Mutating a nanobody against Cystatin-B from Sparidae

Target, Cystatin-B: MTEPKTMEGKPGGWSETRDADKETQWICDQVRSLVQRKTNKIYQEYRAVKYRSQVVAGTNYLLKVCVGGPSYIHLLVYQALPCYEGQLRLSGVQENKTQDEPLYPFVN

Starting nanobody, numbered sequentially along the chain: QVQLQESGGGLVQPGGSLRLSCSASGSDFSKLYMGWYRQALGKQRELVANINTSGSTFYIDSVKGRFTISRDNAKNMVYLQMNSLKPEDTAVYFCNAFERGGYLGGGGSDYWGQGTQVTVSS

Backbone model:
């Protein structure tokens, strides 16, 4: 028996890896121009595939994004609480990821 | 410091065309990530188009097929060719330059021009 429910939802704990959905794709889309300018790349494919989340004062998202065939990037995105209108901040990007590479939390 | 100056705005009829120009000075232009943004009255500034240092381009959906961003590194210029203009394109258009920092998570500076007004008559 796994313990994802005991880890998930606690401050400081990261969720298990989940399949992306419409909300996580929307988050990726909002930061796309920032990602592209940071990497100096214009992606032809830009599709969220997996994510993890962490409850803080707001939510951190760690997202795997397919950017063309075997090529992936990982994004770290902070979303503020609704009382701060849920503003998004791109906290980091890791390039040159593979499809099966796990989503590990990272610092810039 | 990067300094930007836009030109080419004006009044046009729907279906018309304009070409915006932006000159940049104060840094190595070939290393700048360039863009055009616009702000309509009472609205927030929104991205229109970007161009990276290698000339690859990105457009928002509402302008794809109508607008073309380009750059001339020899002249330190970025352009926005706007065709098939619509009343909804009426806005102040701003040139943007982004100078990347040394580390992806730690840097980068935005620079903005003063803007040029584009008005598409109804």
């Amino acid at each position: 028996m796994t313990e994802p429910k005991t880890m998930e939802g606690k401050p400081g704990g990261w969720s298990e890896t989940r399949d992306a959905d419409k909300e996580t794709q929307w988050i990726c889309d909002q930061v796309r121009s920032l990602v592209q300018r940071k990497t100096n790349k214009i992606y032809q494919e830009y599709r969220a595939v997996k994510y993890r989340s962490q409850v803080v004062a707001g939510t951190n998202y760690l997202l795997k994004v397919c950017v063309g065939g075997p090529s992936y990037i990982h994004l770290l995105v902070y979303q503020a609480l609704p009382c701060y209108e849920g503003q998004l901040r791109l906290s980091g990007v890791q390039e040159n990821k593979t499809q099966d590479e796990p989503l590990y939390p990272f610092v810039n | 410091q990067v300094q930007l100056q836009e030109s080419g705005g004006g009044l046009v009829q729907p279906g018309g065309s304009l070409r915006l120009s932006c000159s940049a000075s104060g840094s190595d232009f070939s290393k700048l990530y360039m863009g055009w943004y616009r702000q309509a009255l009472g609205k927030q500034r929104e991205l229109v188009a970007n161009i990276n240092t290698s000339g690859s381009t990105f457009y928002i959906d509402s302008v794809k097929g109508r607008f073309t961003i380009s750059r001339d590194n020899a002249k330190n210029m970025v352009y926005l060719q706007m065709n098939s203009l619509k009343p909804e394109d009426t806005a102040v258009y701003f040139c943007n330059a982004f100078e990347r920092g040394g580390y992806l998570g730690g840097g980068g500076s935005d620079y903005w021009g003063q803007g040029t007004q584009v008005t598409v008559s109804s």

All structures here come from models, and every effect on binding is predicted by scoring those interfaces, not measured.

1. In the binder's CDR3, D110 forms a salt bridge with R37, on a target helix. What follows from mutating D to N at position 110? Result: Predicted binding is far weaker than for the starting design, and the nanobody can no longer be placed with confidence. Asparagine keeps the shape of aspartate but not its charge, which suggests that the charge pairing with R37 matters.

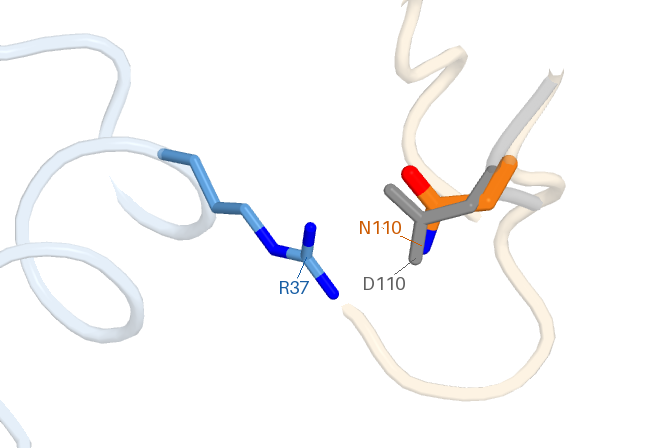
D to N at position 110, overlaid on the earlier pose near target R37, with the old side chain gray, the new one orange and target residues blue. Here and below, any dashes link polar atoms that lie close in one sampled model; the text goes by what most predictions agree on, which may be fewer bonds.

2. Binder G105, also in CDR3, only grazes target N108. How does G to P at position 105 compare with the running best, still the starting design? Result: It is far inferior by the score, with no reliable binding mode. So faint a contact hardly explains this; more likely, proline's ring restricts a backbone shape that the loop needs.

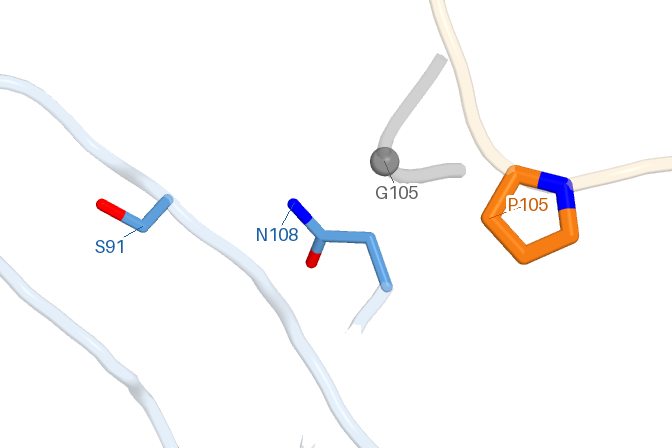
G to P at position 105, overlaid on the earlier pose, with target S91 and N108.

3. The ring of binder Y33, in CDR1, lies against target Q36, R37 and I42. What does Y to T at position 33 do? Result: The mutation is predicted to destabilize the complex greatly, and the modelled placement becomes uncertain. Threonine is probably too short to span the helix and the adjoining loop as the ring does.

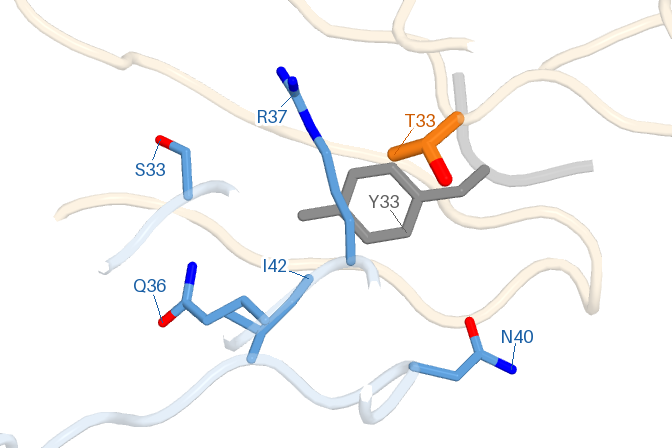
Y to T at position 33, with target S33, Q36, R37, N40 and I42.

4. Binder R100, in CDR3, hydrogen-bonds to the backbone of target K38 and rests against N40. What happens when R to Y at position 100 is combined with Y to T at position 33, which replaces the ring lying on target Q36, R37 and I42? Result: The pair is predicted to impair binding severely, and no dependable arrangement emerges. T33 alone already does this, so Y100 offers no evident rescue, and its own effect is unknown.

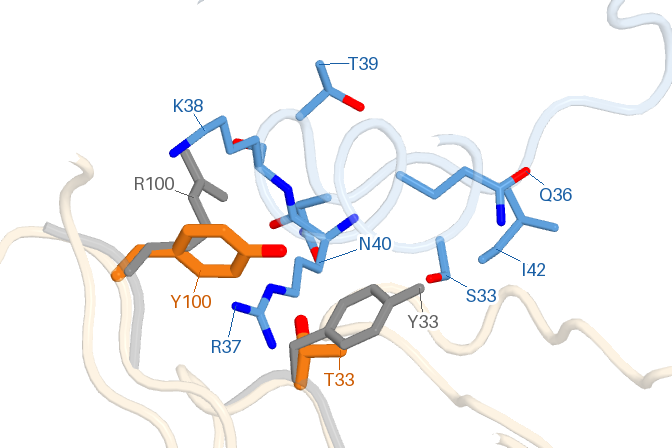
R to Y at position 100 and Y to T at position 33, overlaid on the earlier pose, with target S33, Q36 to N40, and I42.

5. In CDR2, binder N52 hydrogen-bonds to the backbone of target N40 and sits against N40 and I42. What is the effect of N to D at position 52? Result: Predicted binding is much weaker, and the model cannot settle on a position. Aspartate lacks the amide's hydrogen-bond donor and puts a charge beside nonpolar I42; either could be responsible.

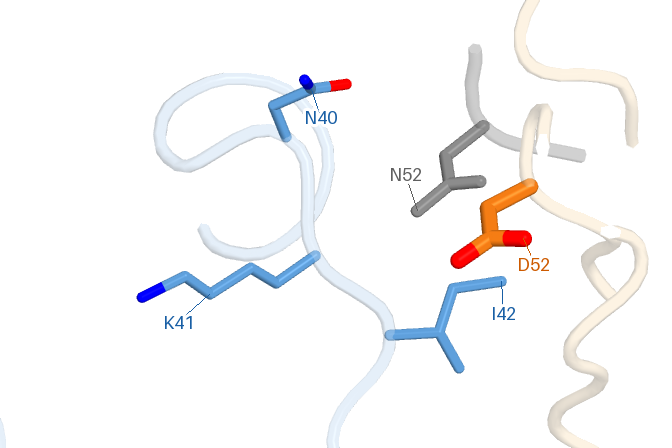
N to D at position 52, with target N40, K41 and I42.

6. Binder Y103, in CDR3, has no lasting contact with the target. How does Y to N at position 103 fare? Result: This design is superior by the score and becomes the running best. N103 makes no lasting contact either, but its neighbor L104 now lies against target E95. The benefit may be indirect, with the smaller, polar residue letting the loop settle differently.

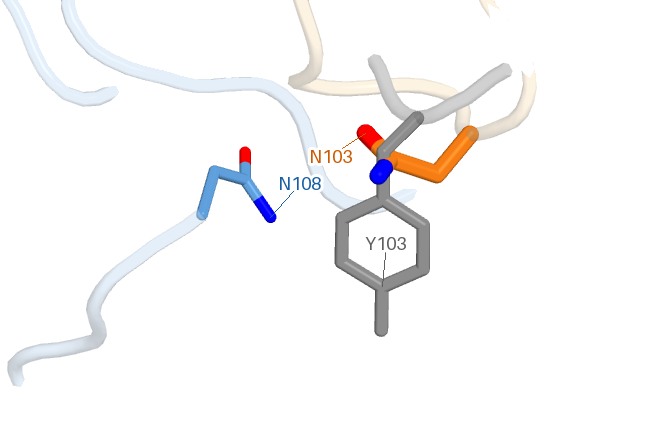
Y to N at position 103, with target N108.

7. In the running best, binder Y33 touches target Q36, R37, N40 and I42. What comes of Y to L at position 33? Result: A large loss of binding is predicted, and the docking is unreliable. Leucine is larger and more hydrophobic than threonine yet also falls far short, suggesting that the site needs the reach or flat face of an aromatic ring.

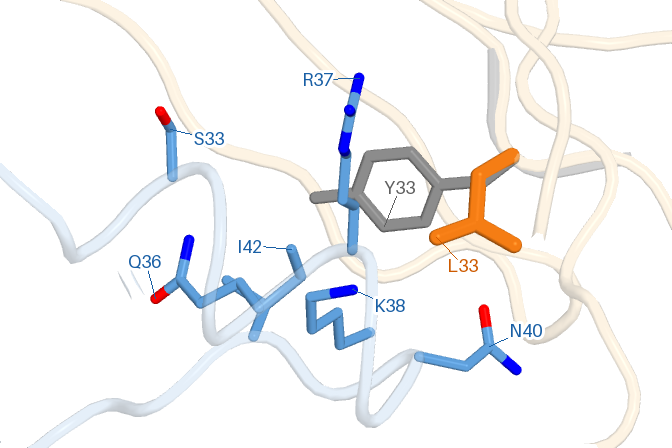
Y to L at position 33, overlaid on the earlier pose, with target S33, Q36, R37, K38, N40 and I42.

8. Binder F58, in CDR2, leans on target R32 and I42. What does F to W at position 58 do to the complex? Result: It is predicted to destabilize it. W58 touches the same residues, so the contacts do not explain the decline, though the bulkier ring may fit less comfortably between them.

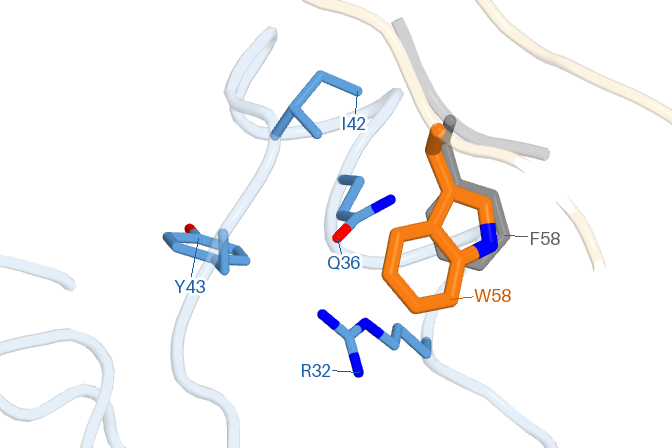
F to W at position 58, with target R32, Q36, I42 and Y43.

9. Binder R100 reaches the backbone of target K38 and lies along N40. How does R to K at position 100, which keeps the positive charge, compare? Result: It is far inferior by the score. K100 retains the hydrogen bond to K38 but loses the contact with N40, and binder L104 parts from target E95. Charge and a hydrogen bond appear insufficient; arginine's broad, flat end may be what covers N40.

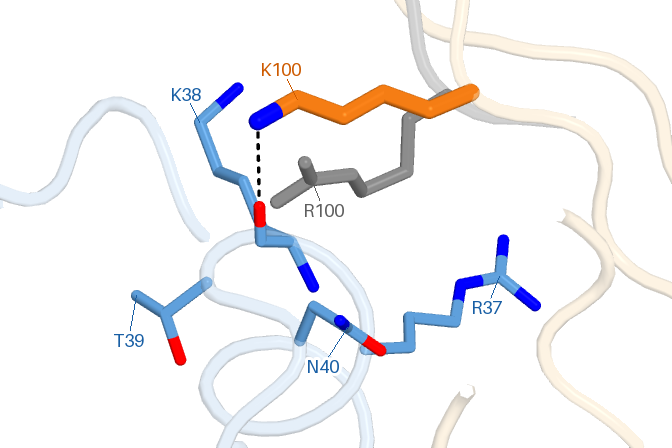
R to K at position 100, with target R37, K38, T39 and N40.

10. What happens with F to I at position 58, where the binder's ring meets target R32 and I42? Result: Predicted binding is far weaker, with no trustworthy geometry for the complex. Hydrophobicity alone seems not to be enough, perhaps because a branched side chain cannot lie against arginine as a ring can.

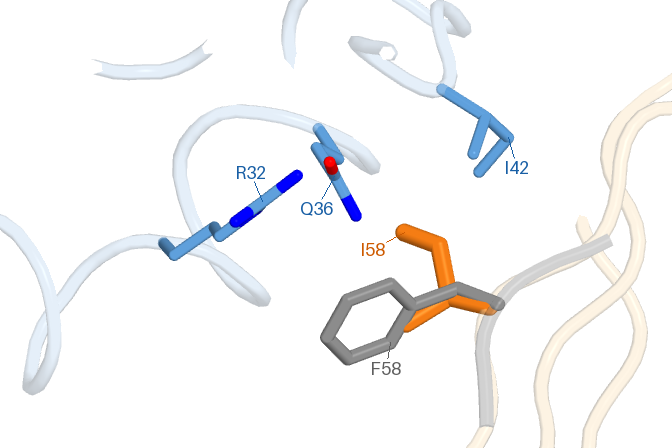
F to I at position 58, overlaid on the earlier pose, with target R32, Q36 and I42.

11. In CDR2, binder S56 touches target I42, while F58 touches both I42 and R32. What follows from S to L at position 56 together with F to D at position 58? Result: The combination is predicted to destabilize the complex severely, leaving its structure in doubt. Losing the ring is a plausible cause, even though aspartate could in principle pair with R32, but the effects of the mutations cannot be separated.

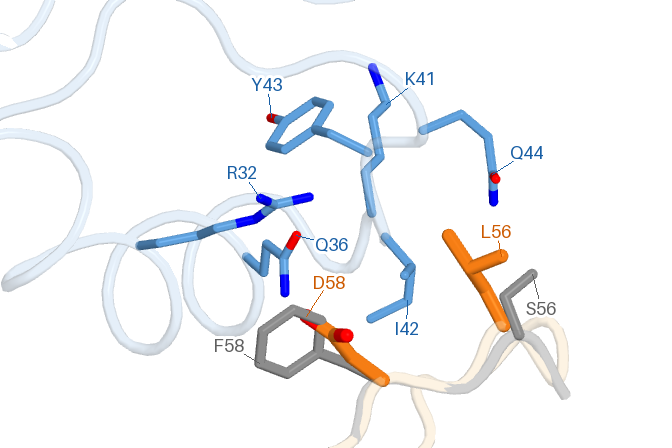
S to L at position 56 and F to D at position 58, overlaid on the earlier pose, with target R32, Q36 and K41 to Q44.

12. How does F to R at position 58 fare in the same binder site, against target R32 and I42? Result: This mutation is predicted to impair binding greatly, and the model finds no convincing fit. Arginine removes the aromatic surface, and its positive charge may also be repelled by R32.

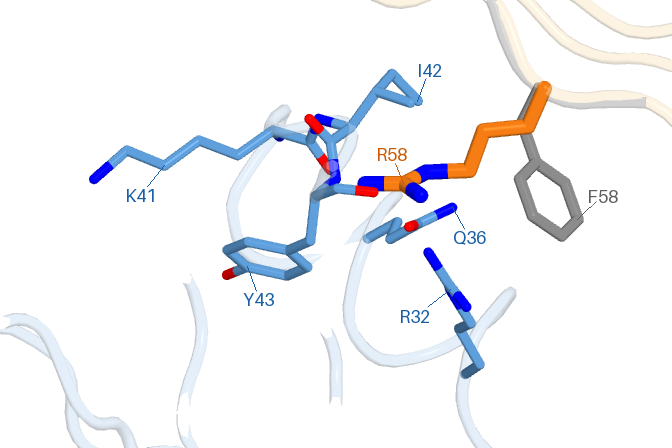
F to R at position 58, overlaid on the earlier pose, with target R32, Q36, K41, I42 and Y43.

13. Binder F98, at the base of CDR3, rests on target R37. What is the effect of F to P at position 98? Result: By the score the design is far inferior, and its orientation on the target is unresolved. Proline takes away a ring suited to lying against arginine and may also distort the strand entering the loop.

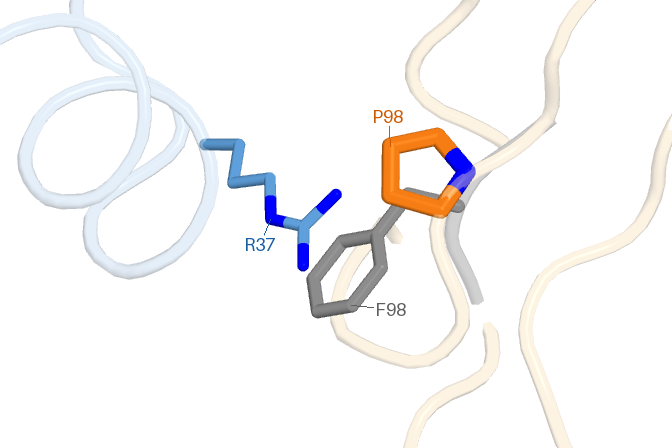
F to P at position 98, overlaid on the earlier pose, with target R37.

14. Binder T53, in CDR2, sits against target N40 and hydrogen-bonds to it through both backbone and side chain. What does T to S at position 53 do? Result: Predicted binding is weaker. S53 preserves the hydrogen bonds but loses the close packing, so threonine's methyl group probably contributes to the fit around N40.

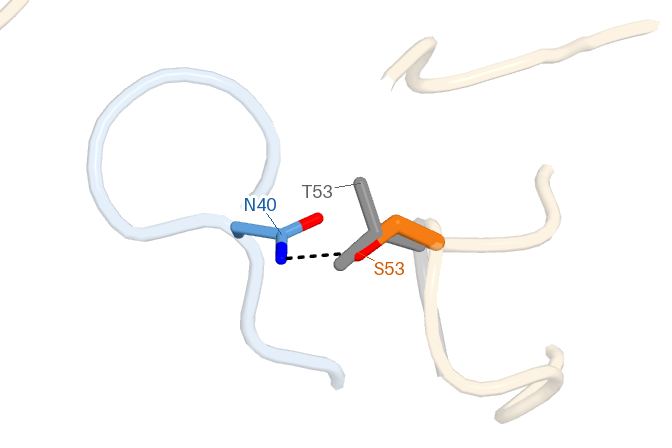
T to S at position 53, with target N40.

15. In the running best, binder G105 brushes target K38 and N108. How does G to T at position 105 compare? Result: Predicted binding is essentially unchanged, and G105 is kept. T105 lies against N108, with no net benefit. Since a side chain is tolerated here, the earlier penalty for proline probably reflects its backbone constraint.

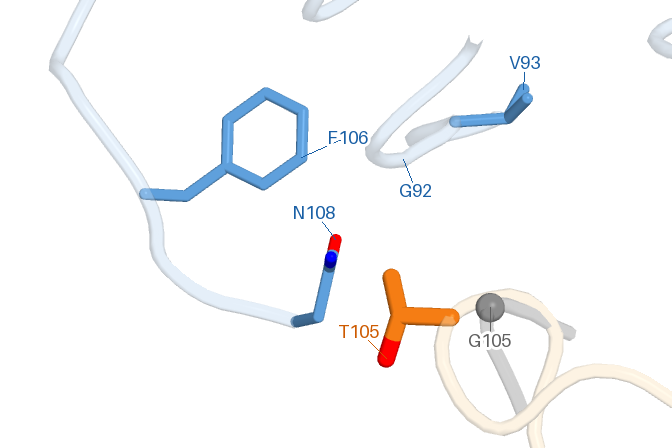
G to T at position 105, with target G92, V93, F106 and N108.

16. What comes of F to A at position 58, leaving the binder a methyl group where its ring meets target R32 and I42? Result: The complex is predicted to be greatly destabilized, and the nanobody's location is uncertain. Alanine adds neither bulk nor charge, making this the clearest sign that the ring itself supports the interface.

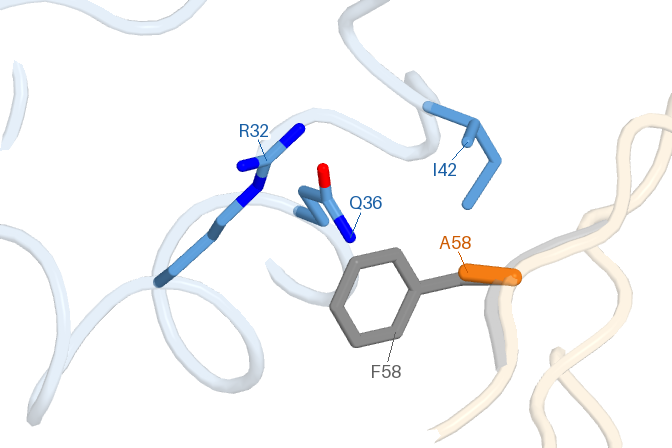
F to A at position 58, overlaid on the earlier pose, with target R32, Q36 and I42.

17. Binder S56 lies against target I42. What happens with S to E at position 56? Result: The mutation is predicted to improve binding and joins N103 in the new running best. E56 still touches I42 and forms no salt bridge, so the contacts leave the gain unexplained. A negative charge may suit this arginine- and lysine-rich patch at longer range.

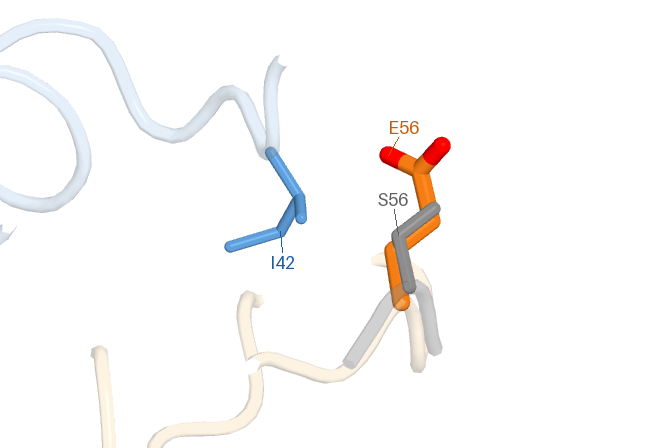
S to E at position 56, with target I42.

18. In CDR3, binder F98 rests on target R37, and L104 now only skims target K38 and E95. How do F to Y at position 98 and L to R at position 104 fare together? Result: The design is superior by the score, and both mutations are carried forward. Y98 keeps a ring on R37, while R104 just grazes K38 and shows no salt bridge to E95. No new contact accounts for the gain, and neither mutation can be credited alone.

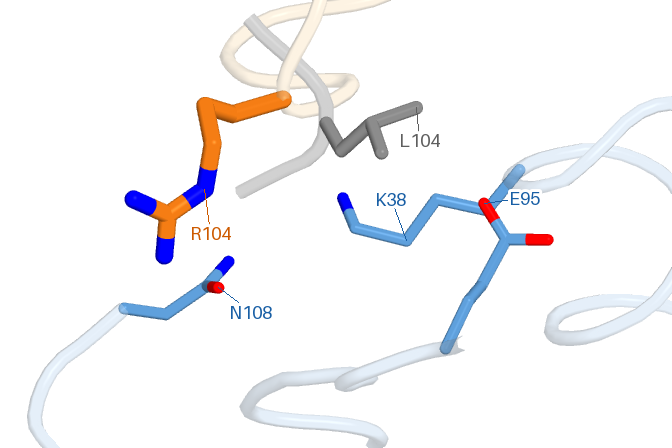
L to R at position 104, with target K38, E95 and N108.

The best design overall carries E56, Y98, N103 and R104. It is far superior to the start by the score, and its interface is modelled with confidence.

Final sequence: QVQLQESGGGLVQPGGSLRLSCSASGSDFSKLYMGWYRQALGKQRELVANINTSGETFYIDSVKGRFTISRDNAKNMVYLQMNSLKPEDTAVYFCNAYERGGNRGGGGSDYWGQGTQVTVSS

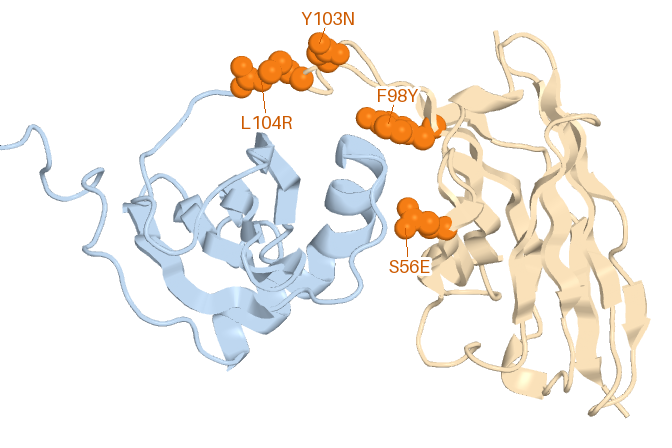
The whole final complex, with the target pale blue, the binder pale orange and side chains that differ from the start as orange spheres.

The predictions favor a binder that covers the target's helix from R32 to K38 and the following loop at N40 and I42. Aromatic rings carry much of this interface: tyrosine at binder position 33 across Q36, R37, N40 and I42, phenylalanine at 58 against R32 and I42, and a ring at 98 on R37. Target R37 also calls for a negative partner, supplied by binder D110. Around target N40, the preferred binder residues are N52 for its amide, T53 for its hydroxyl and methyl, and R100, which still lies against N40 in the final model although its hydrogen bond to K38 is no longer seen.

The predicted gains come from glutamate at binder position 56, asparagine at 103, and Y98 with R104 as a pair, all leaving these main contacts largely in place. The predictions argue against threonine or leucine at 33, a non-aromatic or larger residue at 58, and proline at 98 or 105. They also disfavor seemingly conservative mutations to D52, S53, K100 and N110, each of which gives up a charge, a hydrogen-bond donor or some close packing.